# Mutating a minibinder against a GntR family transcriptional regulator

The surface covered by the binder was a patchwork of helices and loops on a GntR family transcriptional regulator from the Rhizobium/Agrobacterium group. Exposed leucines lay beside a polar stretch of glutamine, asparagine and aspartate. The binder was a helical protein of 80 residues. All structures and binding outcomes here were computed, not measured.

Target sequence: MTQASQSHLAYLALEKLIVTLGVEPGAIVNERQLIELTGHGRTPVREAIQRLAWENLIRVRPRVGLQITHINPMDRNNILQARRQLEPMAVALAAQNICEPLRRALEDCSGKMVQSSDNDDILTFYEADKHLDEIVAEACPNSFIASSLWPLQTHFRRIWFSSADTAALKTAVQMHLDIINALLDGNSERAEQADTKLLSHHATT

Starting binder: GETMLDRAQRVLEEAIRGAAGRITPKYAKALLQFVRSILKEARKNPDEEARRASGRRLVAIVEPLATEDQYAELQRILDA

Helix 2 of the binder made most of the initial contacts. Its Lys26 lay against target Ser162, its Tyr27 against target Thr20, Leu21 and Gly22, and its Ala30 and Phe34 against target Leu123. Further along, Arg36, Ser37 and Glu41 met the target's polar stretch of Gln115, Asn119 and Asp121. Each design was made from the best one so far, called the parent, and compared with it.

1. Glu41Gln was predicted to bind more weakly than the parent. Glu41, in binder helix 2, had rested against target Gln115. The amide kept the shape and removed the charge, which hinted that the charge mattered, but the variant could not be placed reliably on the target, so its contacts offered no test of that idea.

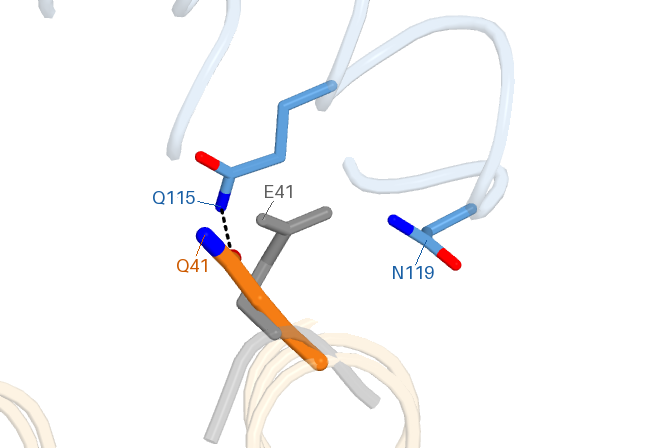
Glu41Gln beside target Gln115 and Asn119, with the old side chain in gray, the new one in orange and target residues in blue. These views use one predicted model apiece and draw its polar contacts as dashes; the text counts only contacts that most of the models share.

2. Relative to the parent, Ile38Asn made the modelled interaction weaker. Binder Ile38, also in helix 2, had only grazed target Gln115, and the variant had no trustworthy pose. Asparagine is short and a poor helix former, so it may have unsettled the helix without reaching a partner.

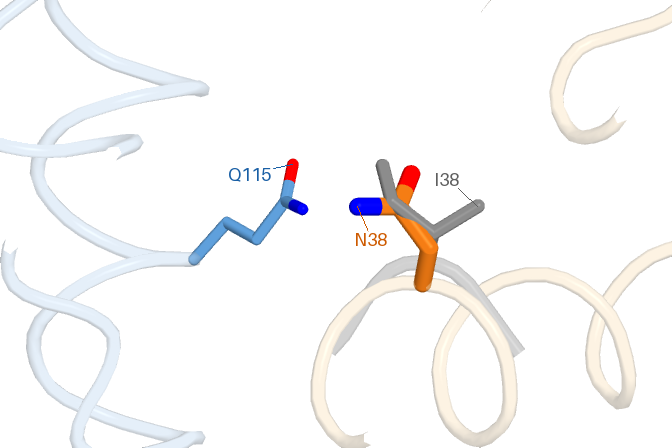
Ile38Asn near target Gln115.

3. Against the target, Leu31Ile was predicted to perform far worse than the parent. Leu31 of binder helix 2 had made only marginal contact with target Leu123, too little to explain so large a loss, and the variant's placement was uncertain. Isoleucine branches next to the backbone and perhaps disturbed the binder's own packing. The starting design remained the parent.

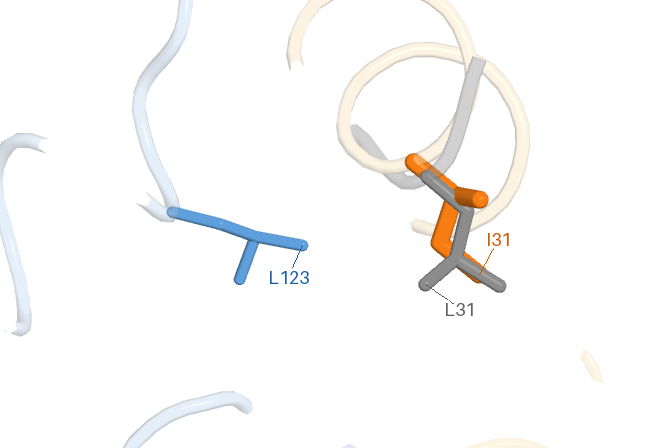
Leu31Ile near target Leu123, with the variant laid onto the parent's pose.

4. Phe34Asp bound more tightly than the parent in the prediction and was carried forward. The phenyl ring in binder helix 2 had lain against target Asp121 and Leu123. Aspartate kept both contacts and added a hydrogen bond to target Thr124, though it brought a like charge close to Asp121. The pose also shifted: binder Thr24 gained hydrogen bonds to the backbone of target Leu21 and Gly22 and contact with Val23, while binder Arg17 lost its bond to the backbone of target Leu37. The new contacts presumably outweighed that loss and the repulsion.

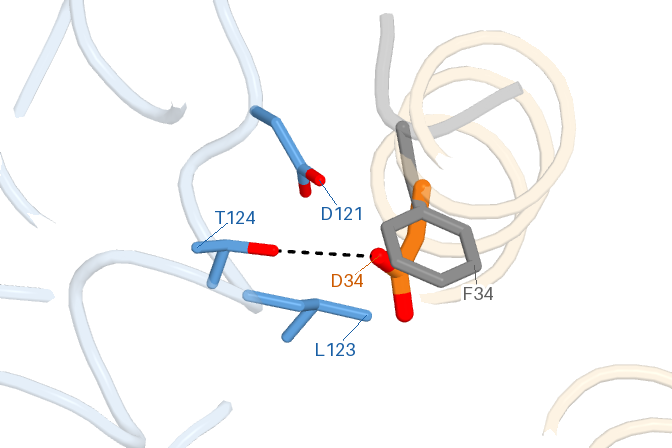
Phe34Asp with target Asp121, Leu123 and Thr124.

5. Compared with that parent, Ile61Glu strengthened the computed interaction and was kept. Ile61, in binder helix 3, had held no lasting contact with the target, whereas glutamate formed a salt bridge with target Lys16. Pairing opposite charges outside the main binding helix was the likely source of the gain.

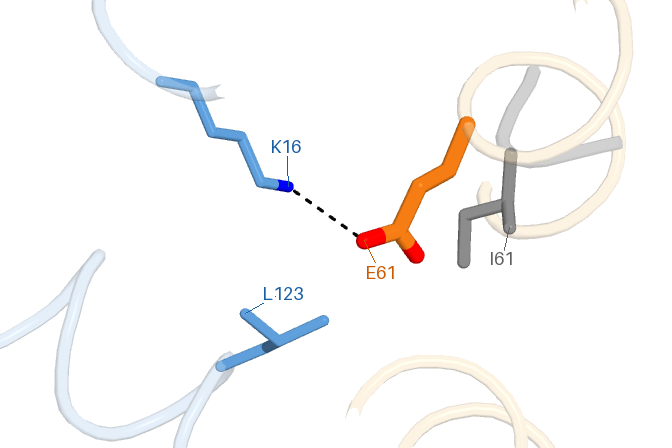
Ile61Glu with target Lys16 and Leu123.

6. Ile38Gln was predicted to perform far better than the parent and replaced it. Binder Ile38 had merely brushed target Gln115, Asp121 and Thr124, but glutamine hydrogen-bonded to Thr124. It is one methylene longer than asparagine and more comfortable in a helix, so reach and flexibility may have counted as much as the amide. Asparagine had, however, been tried before the pose shifted.

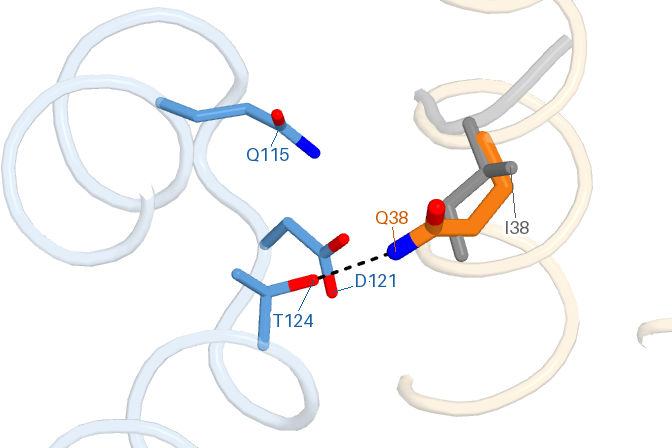
Ile38Gln with target Gln115, Asp121 and Thr124.

7. Ala30Leu came out weaker than the parent in predicted binding. Ala30 of binder helix 2 had sat against target Leu123. Leucine reached target Ile122 and Phe161 as well, but binder Lys26 lost its contact with target Ser162. The extra hydrophobic contact did not pay, possibly because the bulk crowded a spot where the helix approached closely.

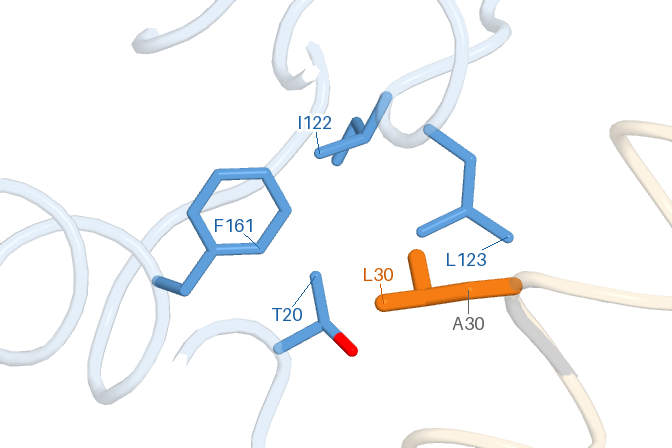
Ala30Leu among target Thr20, Ile122, Leu123 and Phe161.

8. Relative to the parent, Lys26Arg left the modelled interaction about as strong, and it was not kept. Lys26, early in binder helix 2, had touched target Leu21 and Ser162. Arginine retained Leu21 and donated hydrogen bonds to the backbone of target Phe161 and Ser162, while binder Thr24 gained packing against target Gly22. Either long, basic side chain seemed adequate.

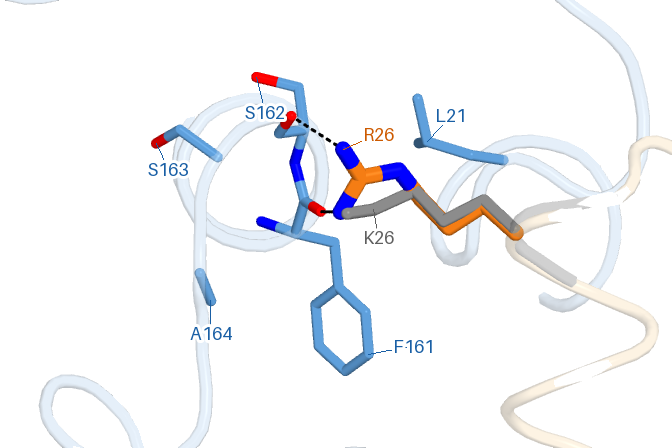
Lys26Arg with target Leu21, Phe161, Ser162, Ser163 and Ala164.

9. Against the target, Ile23Tyr + Glu61Tyr was computed to perform worse than the parent. In a binder loop, Ile23 had skimmed target Gly22 and Leu37, and tyrosine settled against both and Leu17. At binder position 61, the salt bridge to target Lys16 became a hydrogen bond. Binder Arg22 gained contact with target Leu37 as binder Pro64 lost it, and binder Lys26 traded target Ser162 for bonds to the backbone of Phe161 and Ala164. Losing the charge pair may have hurt, but neither mutation was tested alone.

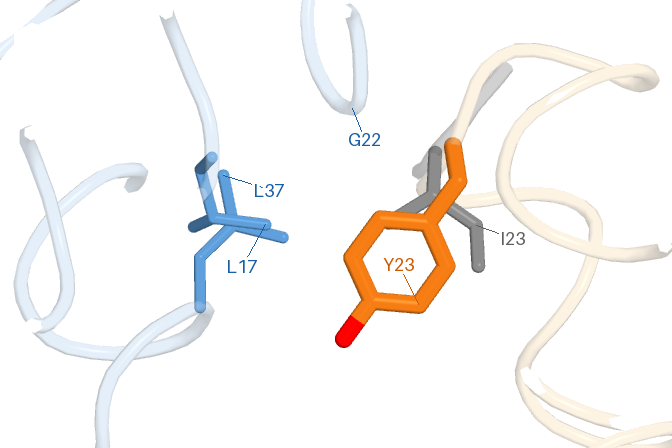
Ile23Tyr with target Leu17, Gly22 and Leu37.

10. Asp34His + Leu74Ala was predicted to bind more tightly than the parent, and both mutations were carried forward. Binder His34 kept the packing on target Asp121 and Leu123 and the bond to Thr124, and replaced the charge conflict with a hydrogen bond to Asp121. Binder Gln38 added bonds to target Gln115 and Asp121, although binder Glu61 lost its salt bridge. Position 74, in binder helix 4, had no steady target contact with either side chain. The contacts pointed to histidine, but an indirect contribution from alanine could not be excluded.

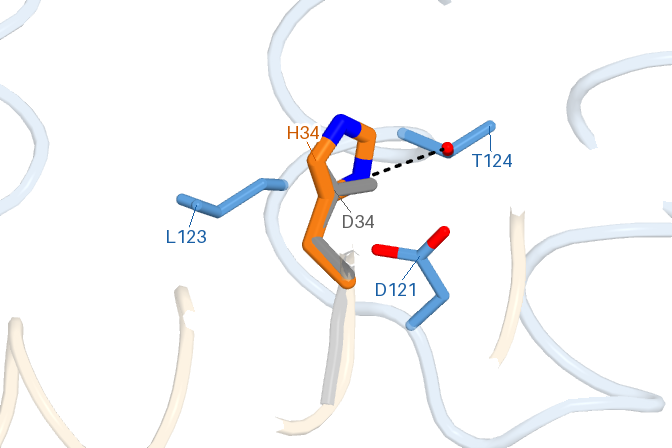
Asp34His with target Asp121, Leu123 and Thr124.

11. Lys40Ile made the computed interaction neither clearly stronger nor weaker, so the parent stood. Lys40 in binder helix 2 had hydrogen-bonded to target Asn119, which isoleucine hardly reached. That bond was apparently worth little, perhaps because several other binder side chains also engaged Asn119.

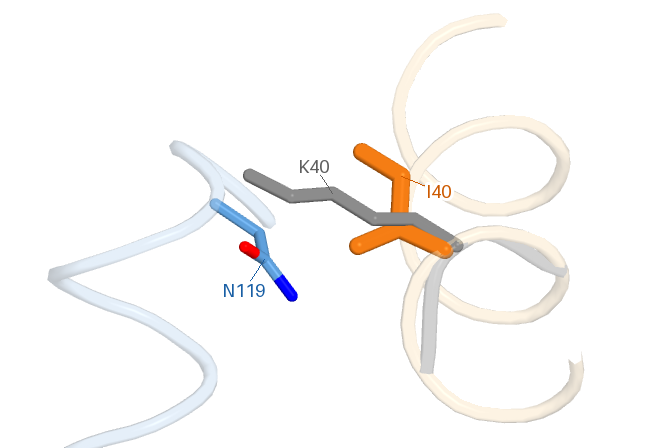
Lys40Ile beside target Asn119.

12. Gln38Met performed on par with the parent in the prediction and was not adopted. Binder Gln38 had hydrogen-bonded to target Gln115, Asp121 and Thr124. Methionine touched them only lightly, while the salt bridge from binder Glu61 to target Lys16 returned. Either that compensated, or a long, flexible, helix-friendly side chain mattered more here than the hydrogen bonds did.

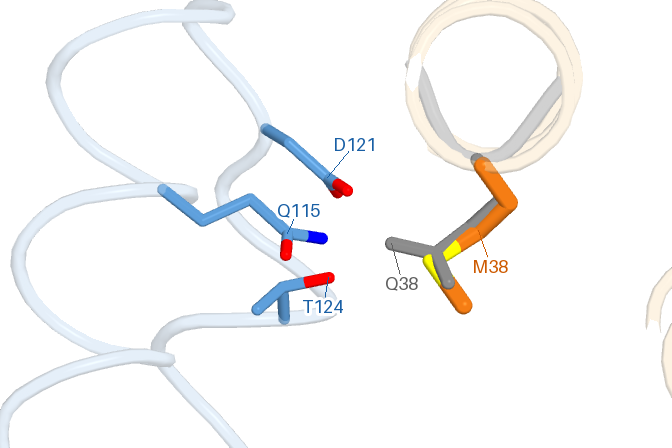
Gln38Met with target Gln115, Asp121 and Thr124.

13. Pro64Leu was expected from the modelling to bind less tightly than the parent. Pro64, in binder helix 3, had fitted against target Thr38 and Gly39, whereas leucine lay against target Leu37 and Thr38. The compact ring may have better suited the end of that target helix, or helped to shape the binder's own.

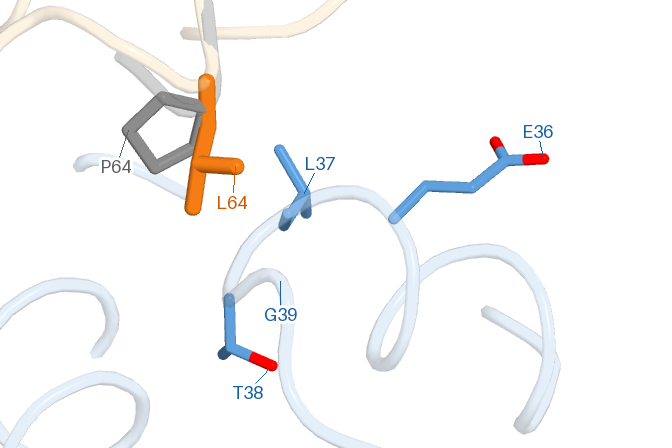
Pro64Leu with target Glu36, Leu37, Thr38 and Gly39.

14. Relative to the parent, Thr24His weakened the predicted interaction. This binder loop residue kept its main-chain bond with target Gly22, which it now also leaned on, and its contact with target Glu24. It lost the hydrogen bond to the backbone of target Leu21 and the packing against Val23. New bonds from binder Lys26 to the backbone of target Phe161 and Ser162, and binder Glu61's restored salt bridge, did not make up the difference. The ring probably could not stand in for a small hydroxyl.

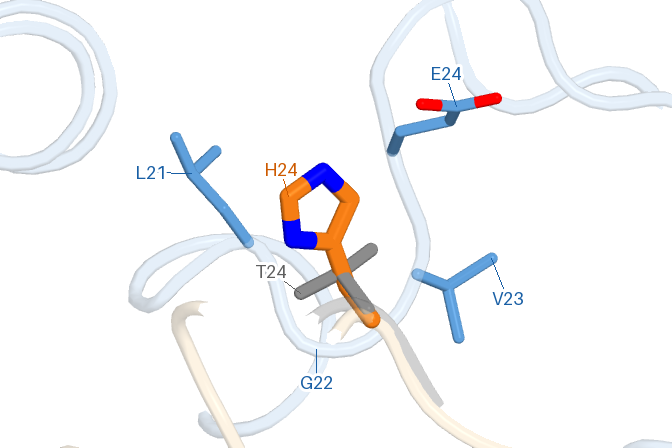
Thr24His with target Leu21, Gly22, Val23 and Glu24.

15. Against the target, Thr24Ser was computed to do about as well as the parent, which was retained. Like histidine, serine lost target Val23 and brought the same gains at binder Lys26 and Glu61. It preserved both hydrogen bonds to the target loop, however, which suggested that the hydroxyl's bond to the Leu21 backbone mattered more than threonine's methyl group.

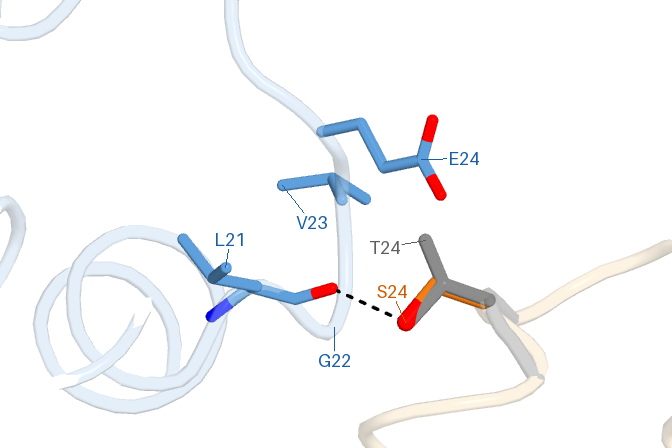
Thr24Ser with target Leu21, Gly22, Val23 and Glu24.

16. The Lys29Arg variant and the parent were predicted to bind about equally, and lysine stayed. Although position 29 lay in binder helix 2, neither side chain made a persistent contact with the target, consistent with a neutral exchange of one positive charge for another.

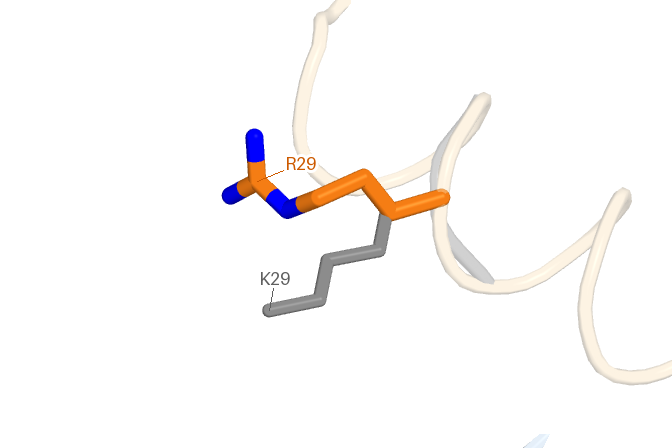
Lys29Arg, with no target residue close enough to be drawn.

The best design overall was design 10, carrying Phe34His + Ile38Gln + Ile61Glu + Leu74Ala relative to the start. It was predicted to bind far better than the starting design, and its interface was modelled with confidence.

Final binder: GETMLDRAQRVLEEAIRGAAGRITPKYAKALLQHVRSQLKEARKNPDEEARRASGRRLVAEVEPLATEDQYAEAQRILDA

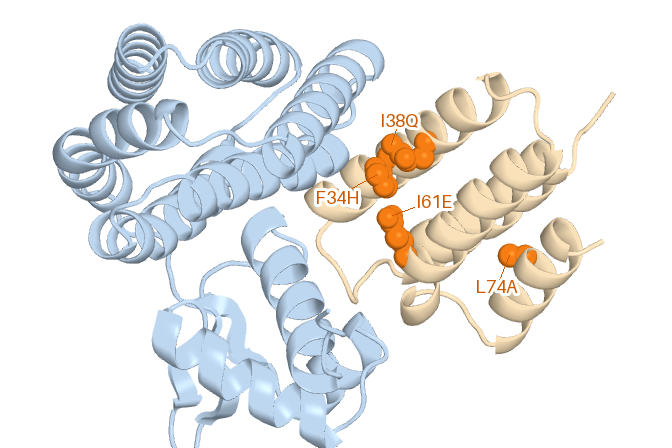
The final complex, with the target in pale blue, the binder in pale orange and side chains that differ from the start as orange spheres.

The predictions favored a binder that laid helix 2 across target Leu123 and the neighboring Gln115, Asn119, Asp121 and Thr124. Binder position 34 did better polar than as phenylalanine, and the best design used histidine to bond with both Asp121 and Thr124. Position 38 favored a long, flexible side chain, glutamine or methionine. Toward target Leu123, the preference was for a small Ala30 and for Leu31, alongside Tyr27, which was never varied.

Around that core, the predictions favored a small hydroxyl at binder position 24, proline at 64, and glutamate at 41 and 61, although the salt bridge from 61 came and went. Lysine and arginine served equally at 26 and 29, and position 40 tolerated isoleucine. The changes to avoid were bulk at 24 or 30, asparagine at 38, glutamine at 41, leucine at 64, the paired tyrosines at 23 and 61, and above all isoleucine at 31.